# Fitting a nanobody to the helices of epoxyqueuosine reductase

A helical surface keeps most of its backbone hydrogen bonds to itself, so a binder must work largely with side chains. On this site of epoxyqueuosine reductase from Chloroflexota, those were a mixture of charged, polar and greasy groups. All structures and binding changes here were computed, and none was observed experimentally.

Target sequence: MKRAKRGGYLRNVAVALGNSGEPAAVRVLQGALESDPEPLVRGHSAWALGKLGTAESRRALDSALYKEKDPQVLAEIQSAFKIR

Starting nanobody: QVQLQESGGGLVAAGGSLRLSCAASGNTFRLIAMGWYRQAPGKERELVASISGSGITIYADSVKGRFTISRDNAKNTVYLAMASLKPEDTAVYYCAAIDGDGDAYSVRQEAAYNYWGQGTQVTVSS

Co-folded model of the target and the binder:
Amino acid sequence: MKRAKRGGYLRNVAVALGNSGEPAAVRVLQGALESDPEPLVRGHSAWALGKLGTAESRRALDSALYKEKDPQVLAEIQSAFKIR
Amino acid sequence: QVQLQESGGGLVAAGGSLRLSCAASGNTFRLIAMGWYRQAPGKERELVASISGSGITIYADSVKGRFTISRDNAKNTVYLAMASLKPEDTAVYYCAAIDGDGDAYSVRQEAAYNYWGQGTQVTVSS
Repeated sequence: MKRAKRGGYLRNVAVALGNSGEPAAVRVLQGALESDPEPLVRGHSAWALGKLGTAESRRALDSALYKEKDPQVLAEIQSAFKIR
Repeated sequence: QVQLQESGGGLVAAGGSLRLSCAASGNTFRLIAMGWYRQAPGKERELVASISGSGITIYADSVKGRFTISRDNAKNTVYLAMASLKPEDTAVYYCAAIDGDGDAYSVRQEAAYNYWGQGTQVTVSS
């Protein structure tokens, strides 16, 4: 997925969860990062968590870093730490 | 740009305890995990324990229940508390860290660790 689409992904997640607040967005993204069968979706979720930048987002990224095995998703998780 | 310095190694009797320390200095903001590897004579270097920035830990099966990895964020220091030591724990122990800019490997793979200390000898006598 291209960099321009990551901004759209985060915006779309934020809009869809805008009335729920930041904690709900983190829980949805964490669920996708942990469980979605598509590496691209897990990768997008990692990037979005990096942009949100909360302590809860960091914990989700740390957990995924220690569980994930897909190289593309691992690259996205590592990149997400740089955003912070 | 990151330097890792181990301390706390030495000679200890079987059943004894030892605490290793690893102080990180330099541009430590980029580090996303730190851990300990060890290499016994004639063996490949193996992961002992790793800890993430937020405190998530993993351990090699051979040390679970005996070793504890911990960190002090204020000091950028990681510790390895070793208890119930056995002669087979004899090795050079290396501190290692993962840079967020490194290649994307599992934290269980040695290749993920971009920075390494010089190593500290732990010798467990029977």

Numbering is sequential along each chain, without antibody-specific conventions, and every substitution was in the nanobody. At the start, its CDR2 loop met target Asp62 and Tyr66, while CDR3 reached target Leu65, Tyr66, Leu74, Ala75 and Lys82. Each mutant was built from the current lead and compared with it.

## The CDR3 and CDR2 footholds

The mutant with aspartate in place of Phe29 and valine in place of Gly100 was predicted to bind far more strongly, and became the current lead. Position 29 lost its contact with target Arg84. However, where glycine had only grazed the surface, Val100 packed against target Gln78, Phe81 and Lys82 and hydrogen-bonded to Gln78 through its backbone. That new burial plausibly drove the gain.

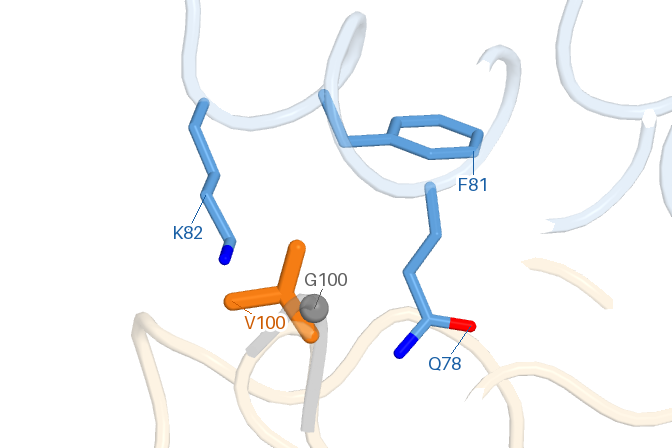
Valine in place of Gly100 beside target Gln78, Phe81 and Lys82, with the old side chain gray, the new one orange and target residues blue. The close-ups each come from a single predicted structure, whose polar contacts are dashed; some don't hold up in repeat predictions, and the text doesn't count them.

When glycine went in place of Ala33 and leucine in place of Ser54, predicted binding went up, and both were carried forward. Position 33 largely withdrew from target Tyr66. Leu54 gave up serine's side-chain hydrogen bond to target Asp62 but kept the backbone bond and the packing on target Arg59 and Asp62. Binder Gly53 gained a backbone bond to Asp62, perhaps compensating.

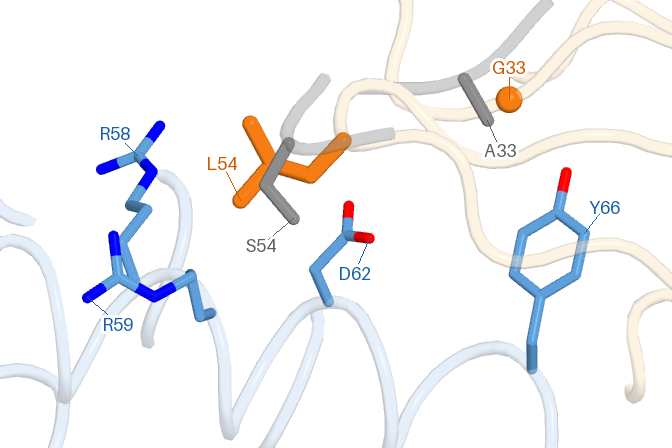
Leucine in place of Ser54 and glycine in place of Ala33, with target Arg59, Asp62 and Tyr66.

## Around binder positions 52 and 100

For the binder carrying proline in place of Ser52 and tryptophan in place of Ser106, predicted association was strongly disfavored, with no reliable placement on the target. Ser52 had hydrogen-bonded to target Asp62 and Tyr66, and proline lacks both its hydroxyl and its backbone NH. Ser106 had only brushed target Glu68 and Leu74.

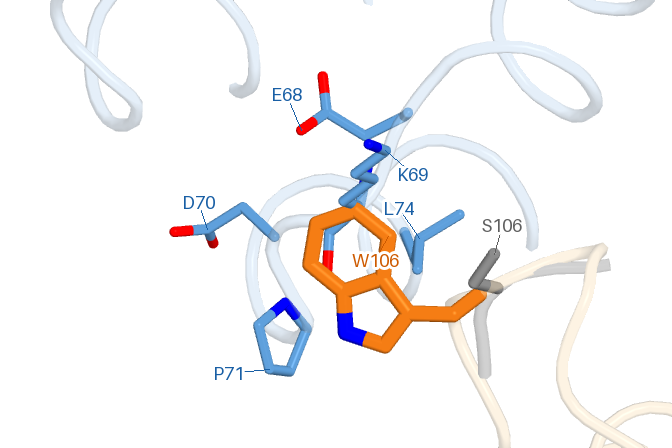
Tryptophan in place of Ser106, overlaid on the earlier pose near target Glu68 and Leu74.

With isoleucine in place of Arg30 and threonine in place of Ser52, computed binding came out far weaker, and the complex was uncertain. Arg30 had scarcely reached target Lys82. Threonine keeps serine's hydroxyl, so its extra methyl may have crowded the space beside target Asp62 and Tyr66.

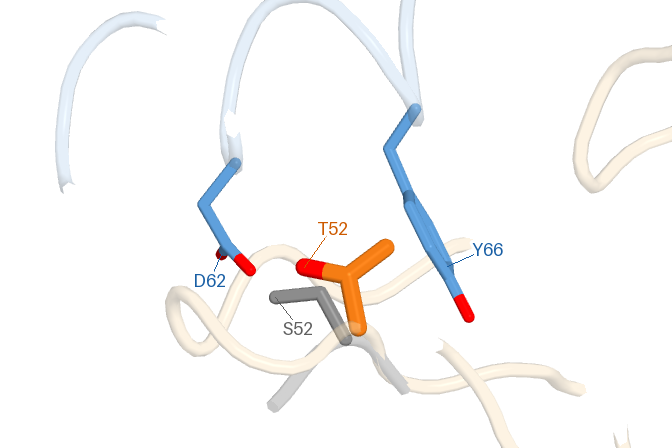
Threonine in place of Ser52, overlaid on the earlier pose with target Asp62 and Tyr66.

Methionine in place of Ile51, asparagine in place of Ser52 and aspartate in place of Val100 sent predicted binding sharply downward, leaving no dependable pose. Ile51 had made a backbone bond to target Tyr66. Enlarging position 52, or putting charge where valine had covered target Phe81, could each have been costly.

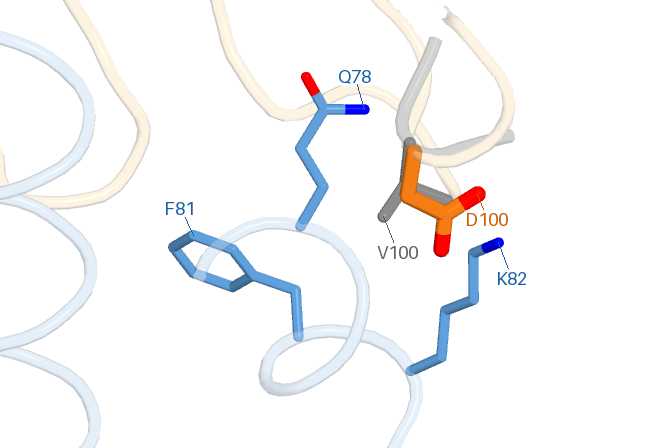
Aspartate in place of Val100, overlaid on the earlier pose with target Gln78, Phe81 and Lys82.

The mutant with glycine in place of Val100 and leucine in place of Gln109 was expected to bind far more weakly, and could not be placed reliably. Gln109 had made no consistent target contact, so suspicion fell on losing valine's packing against target Phe81 and Lys82.

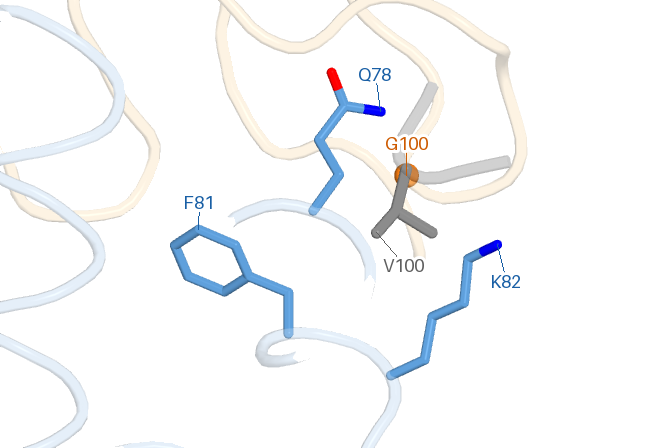
Glycine in place of Val100, overlaid on the earlier pose with target Gln78, Phe81 and Lys82.

## The surface from target Arg59 to Gln78

When isoleucine went in place of Leu54 and leucine in place of Ile98, predicted binding fell steeply. Ile54 still lay against target Arg59 and Asp62 but lost the backbone bond to Asp62. Position 98 stayed marginal, while binder Val100 and Gly102 lost their bonds to target Gln78. Moving a side-chain branch may have been enough to shift the loops.

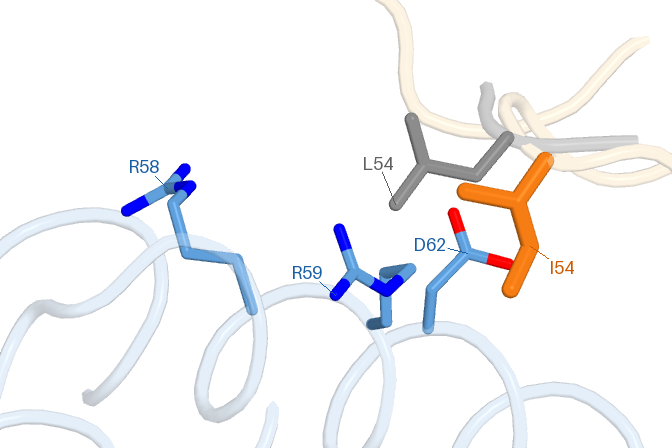
Isoleucine in place of Leu54, with target Arg58, Arg59 and Asp62.

For the binder carrying alanine in place of Ser50 and valine in place of Gly102, modelled association was heavily disfavored and its geometry unresolved. Alanine removed the hydroxyl that had bonded to target Tyr66. Valine may also have restricted the backbone through which Gly102 had reached target Gln78.

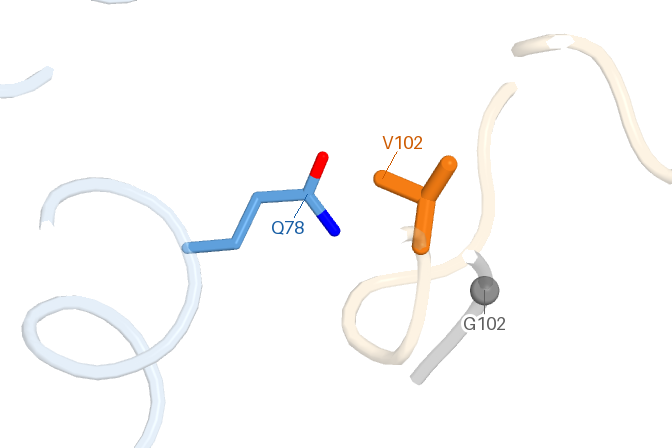
Valine in place of Gly102, overlaid on the earlier pose with target Gln78.

With glutamate in place of Arg30 and lysine in place of Leu54, predicted binding came out much weaker. Position 30 lost its faint touch on target Lys82, and binder Val100 its bond to target Gln78. Lys54 preserved leucine's contacts, but its positive charge may have been unwelcome beside target Arg59.

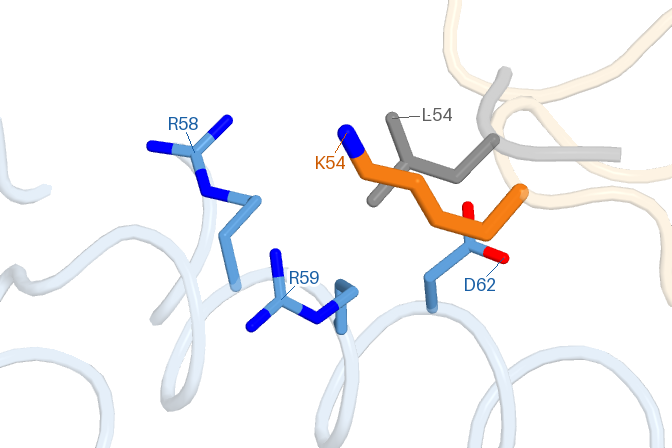
Lysine in place of Leu54, with target Arg58, Arg59 and Asp62.

Asparagine in place of Gly53, valine in place of Ile58 and serine in place of Ala104 moved computed binding far downward. Val58 still packed on target Tyr66, and Ser104 gained a hydrogen bond to target Gln78. However, positions 53 and 54 both lost backbone bonds to target Asp62, which probably outweighed that addition.

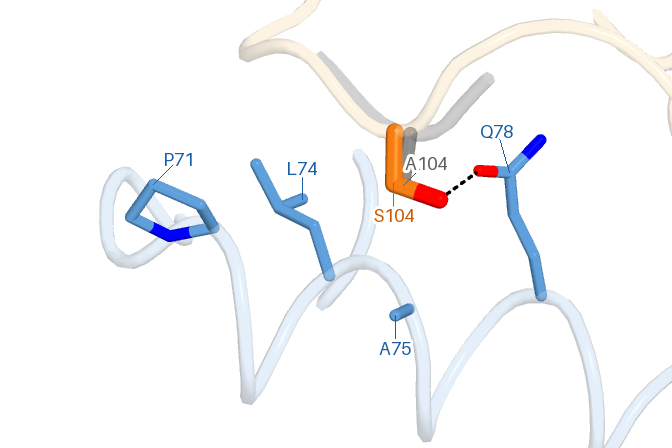
Serine in place of Ala104, with target Leu74, Ala75 and Gln78.

The mutant with alanine in place of Gly33 and aspartate in place of Gly53 was predicted to bind far more weakly, with no trustworthy pose. Alanine had been accommodated beside target Tyr66 at the start. The likelier culprit was a new negative charge where Gly53 had bonded to the acidic target Asp62.

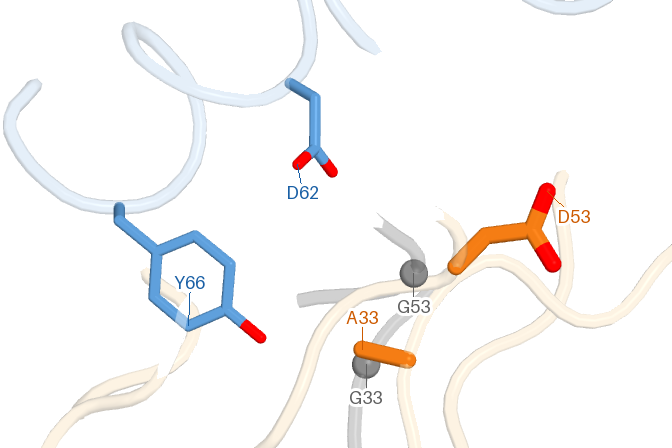
Aspartate in place of Gly53 and alanine in place of Gly33, overlaid on the earlier pose with target Asp62 and Tyr66.

When phenylalanine went in place of Ile98 and histidine in place of Asp103, expected binding dropped markedly. Position 103 remained peripheral. Phe98 packed on target Leu65 and Tyr66, more than isoleucine had managed, but binder Ile32 lost target Leu65 and Gln78, and Gly53 lost its bond to target Asp62. The ring seemingly displaced existing contacts.

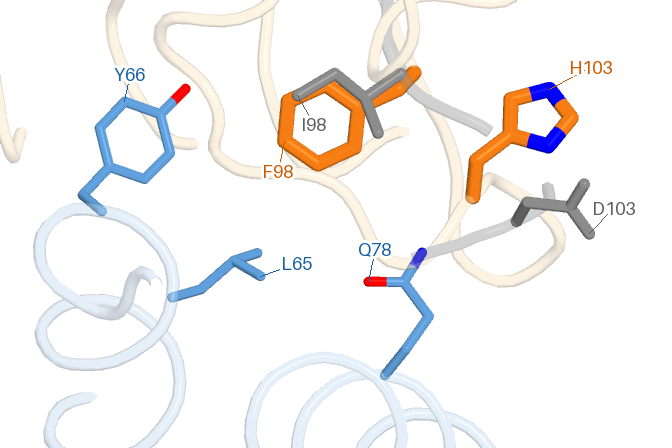
Phenylalanine in place of Ile98 and histidine in place of Asp103, with target Leu65, Tyr66 and Gln78.

## CDR2 over target Asp62 and Ser63

For the binder carrying glutamine in place of Leu54, valine in place of Ile56 and aspartate in place of Tyr105, predicted association was strongly disfavored. Positions 54 and 56 kept their target partners, and position 105 lost only a glancing touch on target Gln78. The contacts did not explain the drop.

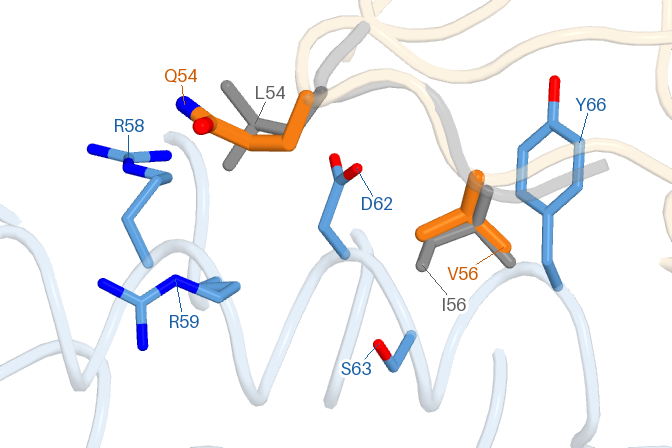
Glutamine in place of Leu54 and valine in place of Ile56, with target Arg59, Asp62, Ser63 and Tyr66.

With glycine in place of Ser52, leucine in place of Gly53 and serine in place of Ile56, computed binding came out stronger, and this mutant became the current lead. Gly52 lost serine's bond to target Asp62 but kept its backbone bond to target Tyr66. Where isoleucine had merely packed, Ser56 bonded to Asp62 through both hydroxyl and backbone, and to the backbone of target Ser63.

Leu53 retained its backbone bond to Asp62, binder Gly55 added another, and Leu54 reached target Arg58. The loop appeared to cradle the carboxylate more fully, though no single substitution could be credited.

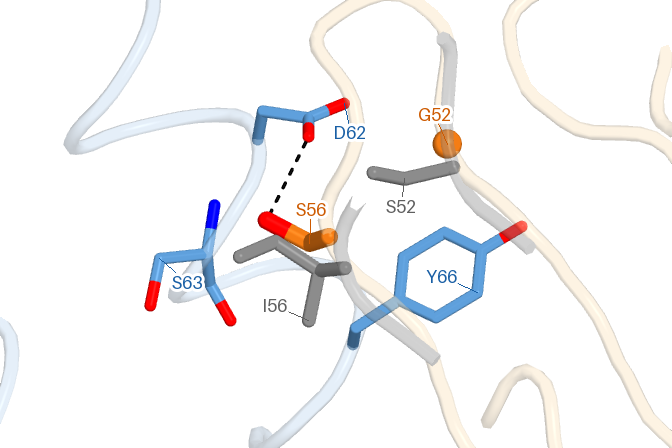
Serine in place of Ile56 and glycine in place of Ser52, with target Asp62, Ser63 and Tyr66.

## Target Tyr66 and the flanking contacts

Methionine in place of Ile51 and methionine in place of Val107 drove predicted binding sharply downward, with no credible placement. Ile51 had bonded to target Tyr66 through its backbone, and Val107 had rested on target Leu65 and Tyr66. Longer chains may have fitted poorly at either position.

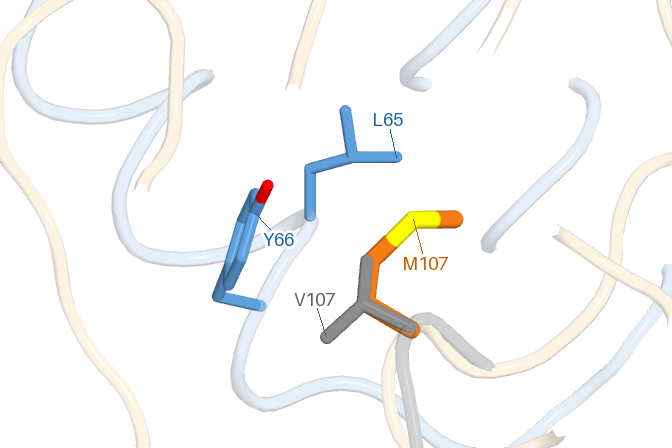
Methionine in place of Val107, with target Leu65 and Tyr66.

The mutant with glycine in place of Ser50 and aspartate in place of Gly102 was expected to bind much more weakly. Asp102 kept the backbone bond to target Gln78, whereas Gly50 lost both hydrogen bonding and packing with target Tyr66. That pointed toward the missing serine.

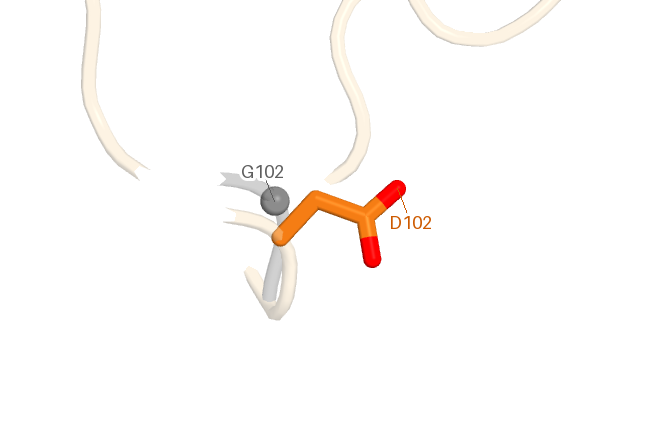
Aspartate in place of Gly102, with no target residue near enough to be drawn.

When isoleucine went in place of Leu54, asparagine in place of Ser56 and leucine in place of Val100, predicted binding fell far. Ile54 no longer reached target Arg58, and Asn56 kept only the side-chain bond to target Asp62 from serine's network. Leu100 packed more widely, including on target Phe81, but binder Ile32 lost that ring, suggesting little net return.

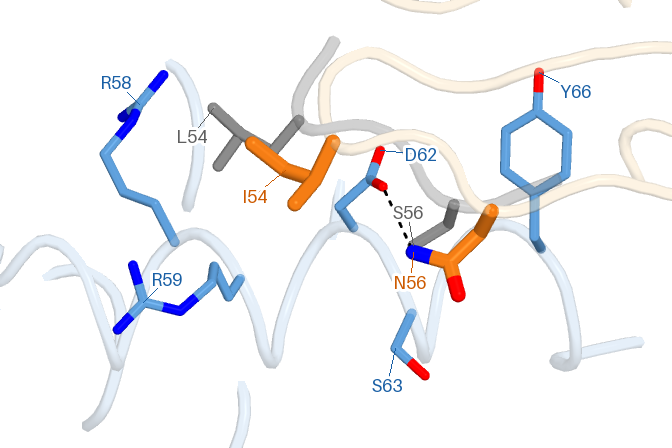
Asparagine in place of Ser56 and isoleucine in place of Leu54, with target Arg58, Asp62, Ser63 and Tyr66.

For the binder carrying asparagine in place of Ser50, glycine in place of Ser56 and histidine in place of Tyr105, modelled association was greatly disfavored and the pose uncertain. Tyr105 had been peripheral, so the likelier cost was removing the serine hydroxyls that had engaged target Tyr66 and Asp62.

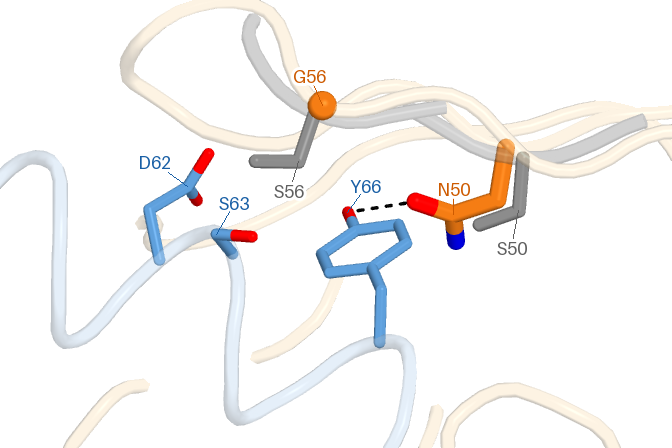
Glycine in place of Ser56 and asparagine in place of Ser50, with target Asp62, Ser63 and Tyr66.

With tyrosine in place of Gly52 and threonine in place of Ser56, predicted binding came out far weaker, without a convincing pose. Both added bulk where CDR2 had hydrogen-bonded closely to target Asp62 and Tyr66. Crowding was plausible, since every residue larger than serine tried at position 52 had accompanied a steep loss.

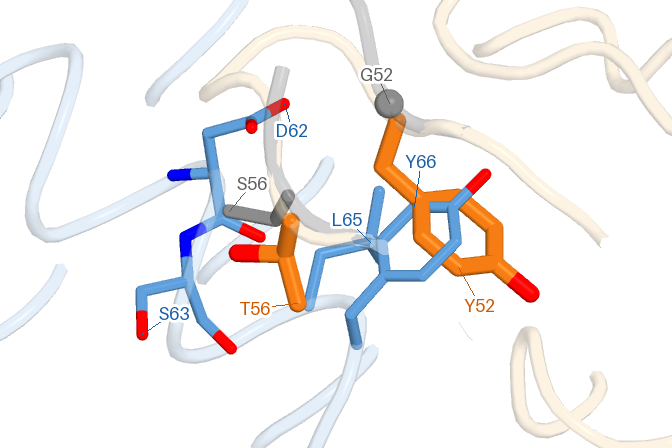
Threonine in place of Ser56 and tyrosine in place of Gly52, overlaid on the earlier pose with target Asp62, Ser63, Leu65 and Tyr66.

## The whole interface

The best design carried Asp29, Gly33, Gly52, Leu53, Leu54, Ser56 and Val100. It was predicted to bind far more strongly than the starting nanobody, with a confidently modelled interface.

Final nanobody: QVQLQESGGGLVAAGGSLRLSCAASGNTDRLIGMGWYRQAPGKERELVASIGLLGSTIYADSVKGRFTISRDNAKNTVYLAMASLKPEDTAVYYCAAIDVDGDAYSVRQEAAYNYWGQGTQVTVSS

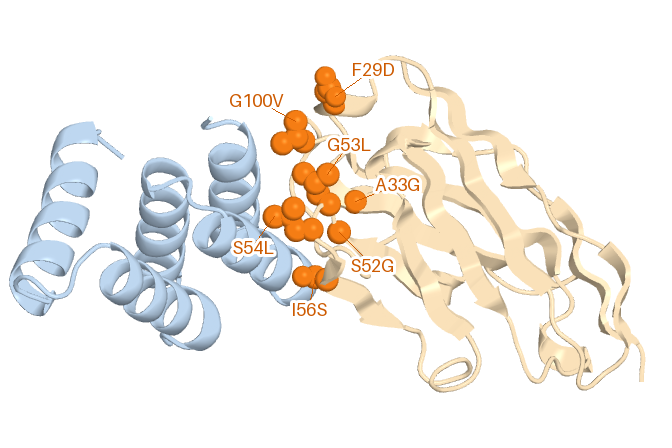
The final complex, with the target pale blue, the binder pale orange and side chains that differ from the start as orange spheres.

Because substitutions always came in groups, preferences at individual positions remained inferences. The predictions favored surrounding target Asp62 with backbone hydrogen bonds from binder positions 53 to 56, supported by serine at 56, a very small residue at 52 and leucine at 54 against target Arg58 and Arg59. At target Tyr66, they favored the Ser50 hydroxyl, backbone bonds from positions 51 and 52, and packing by binder Ile58 and Val107.

Elsewhere, they favored compact nonpolar groups: binder Ile32 on target Leu65 and Phe81, Ala104 on target Leu74 and Ala75, and Val100 against target Lys82. Backbone bonds from Val100 and Gly102 held target Gln78, and binder Asp101 formed a salt bridge with Lys82.

The predictions argued against bulk at binder position 52, acidic residues at 53 or 100, replacing Leu54 or either serine at 50 and 56, and larger side chains that gained contacts at the expense of their neighbors.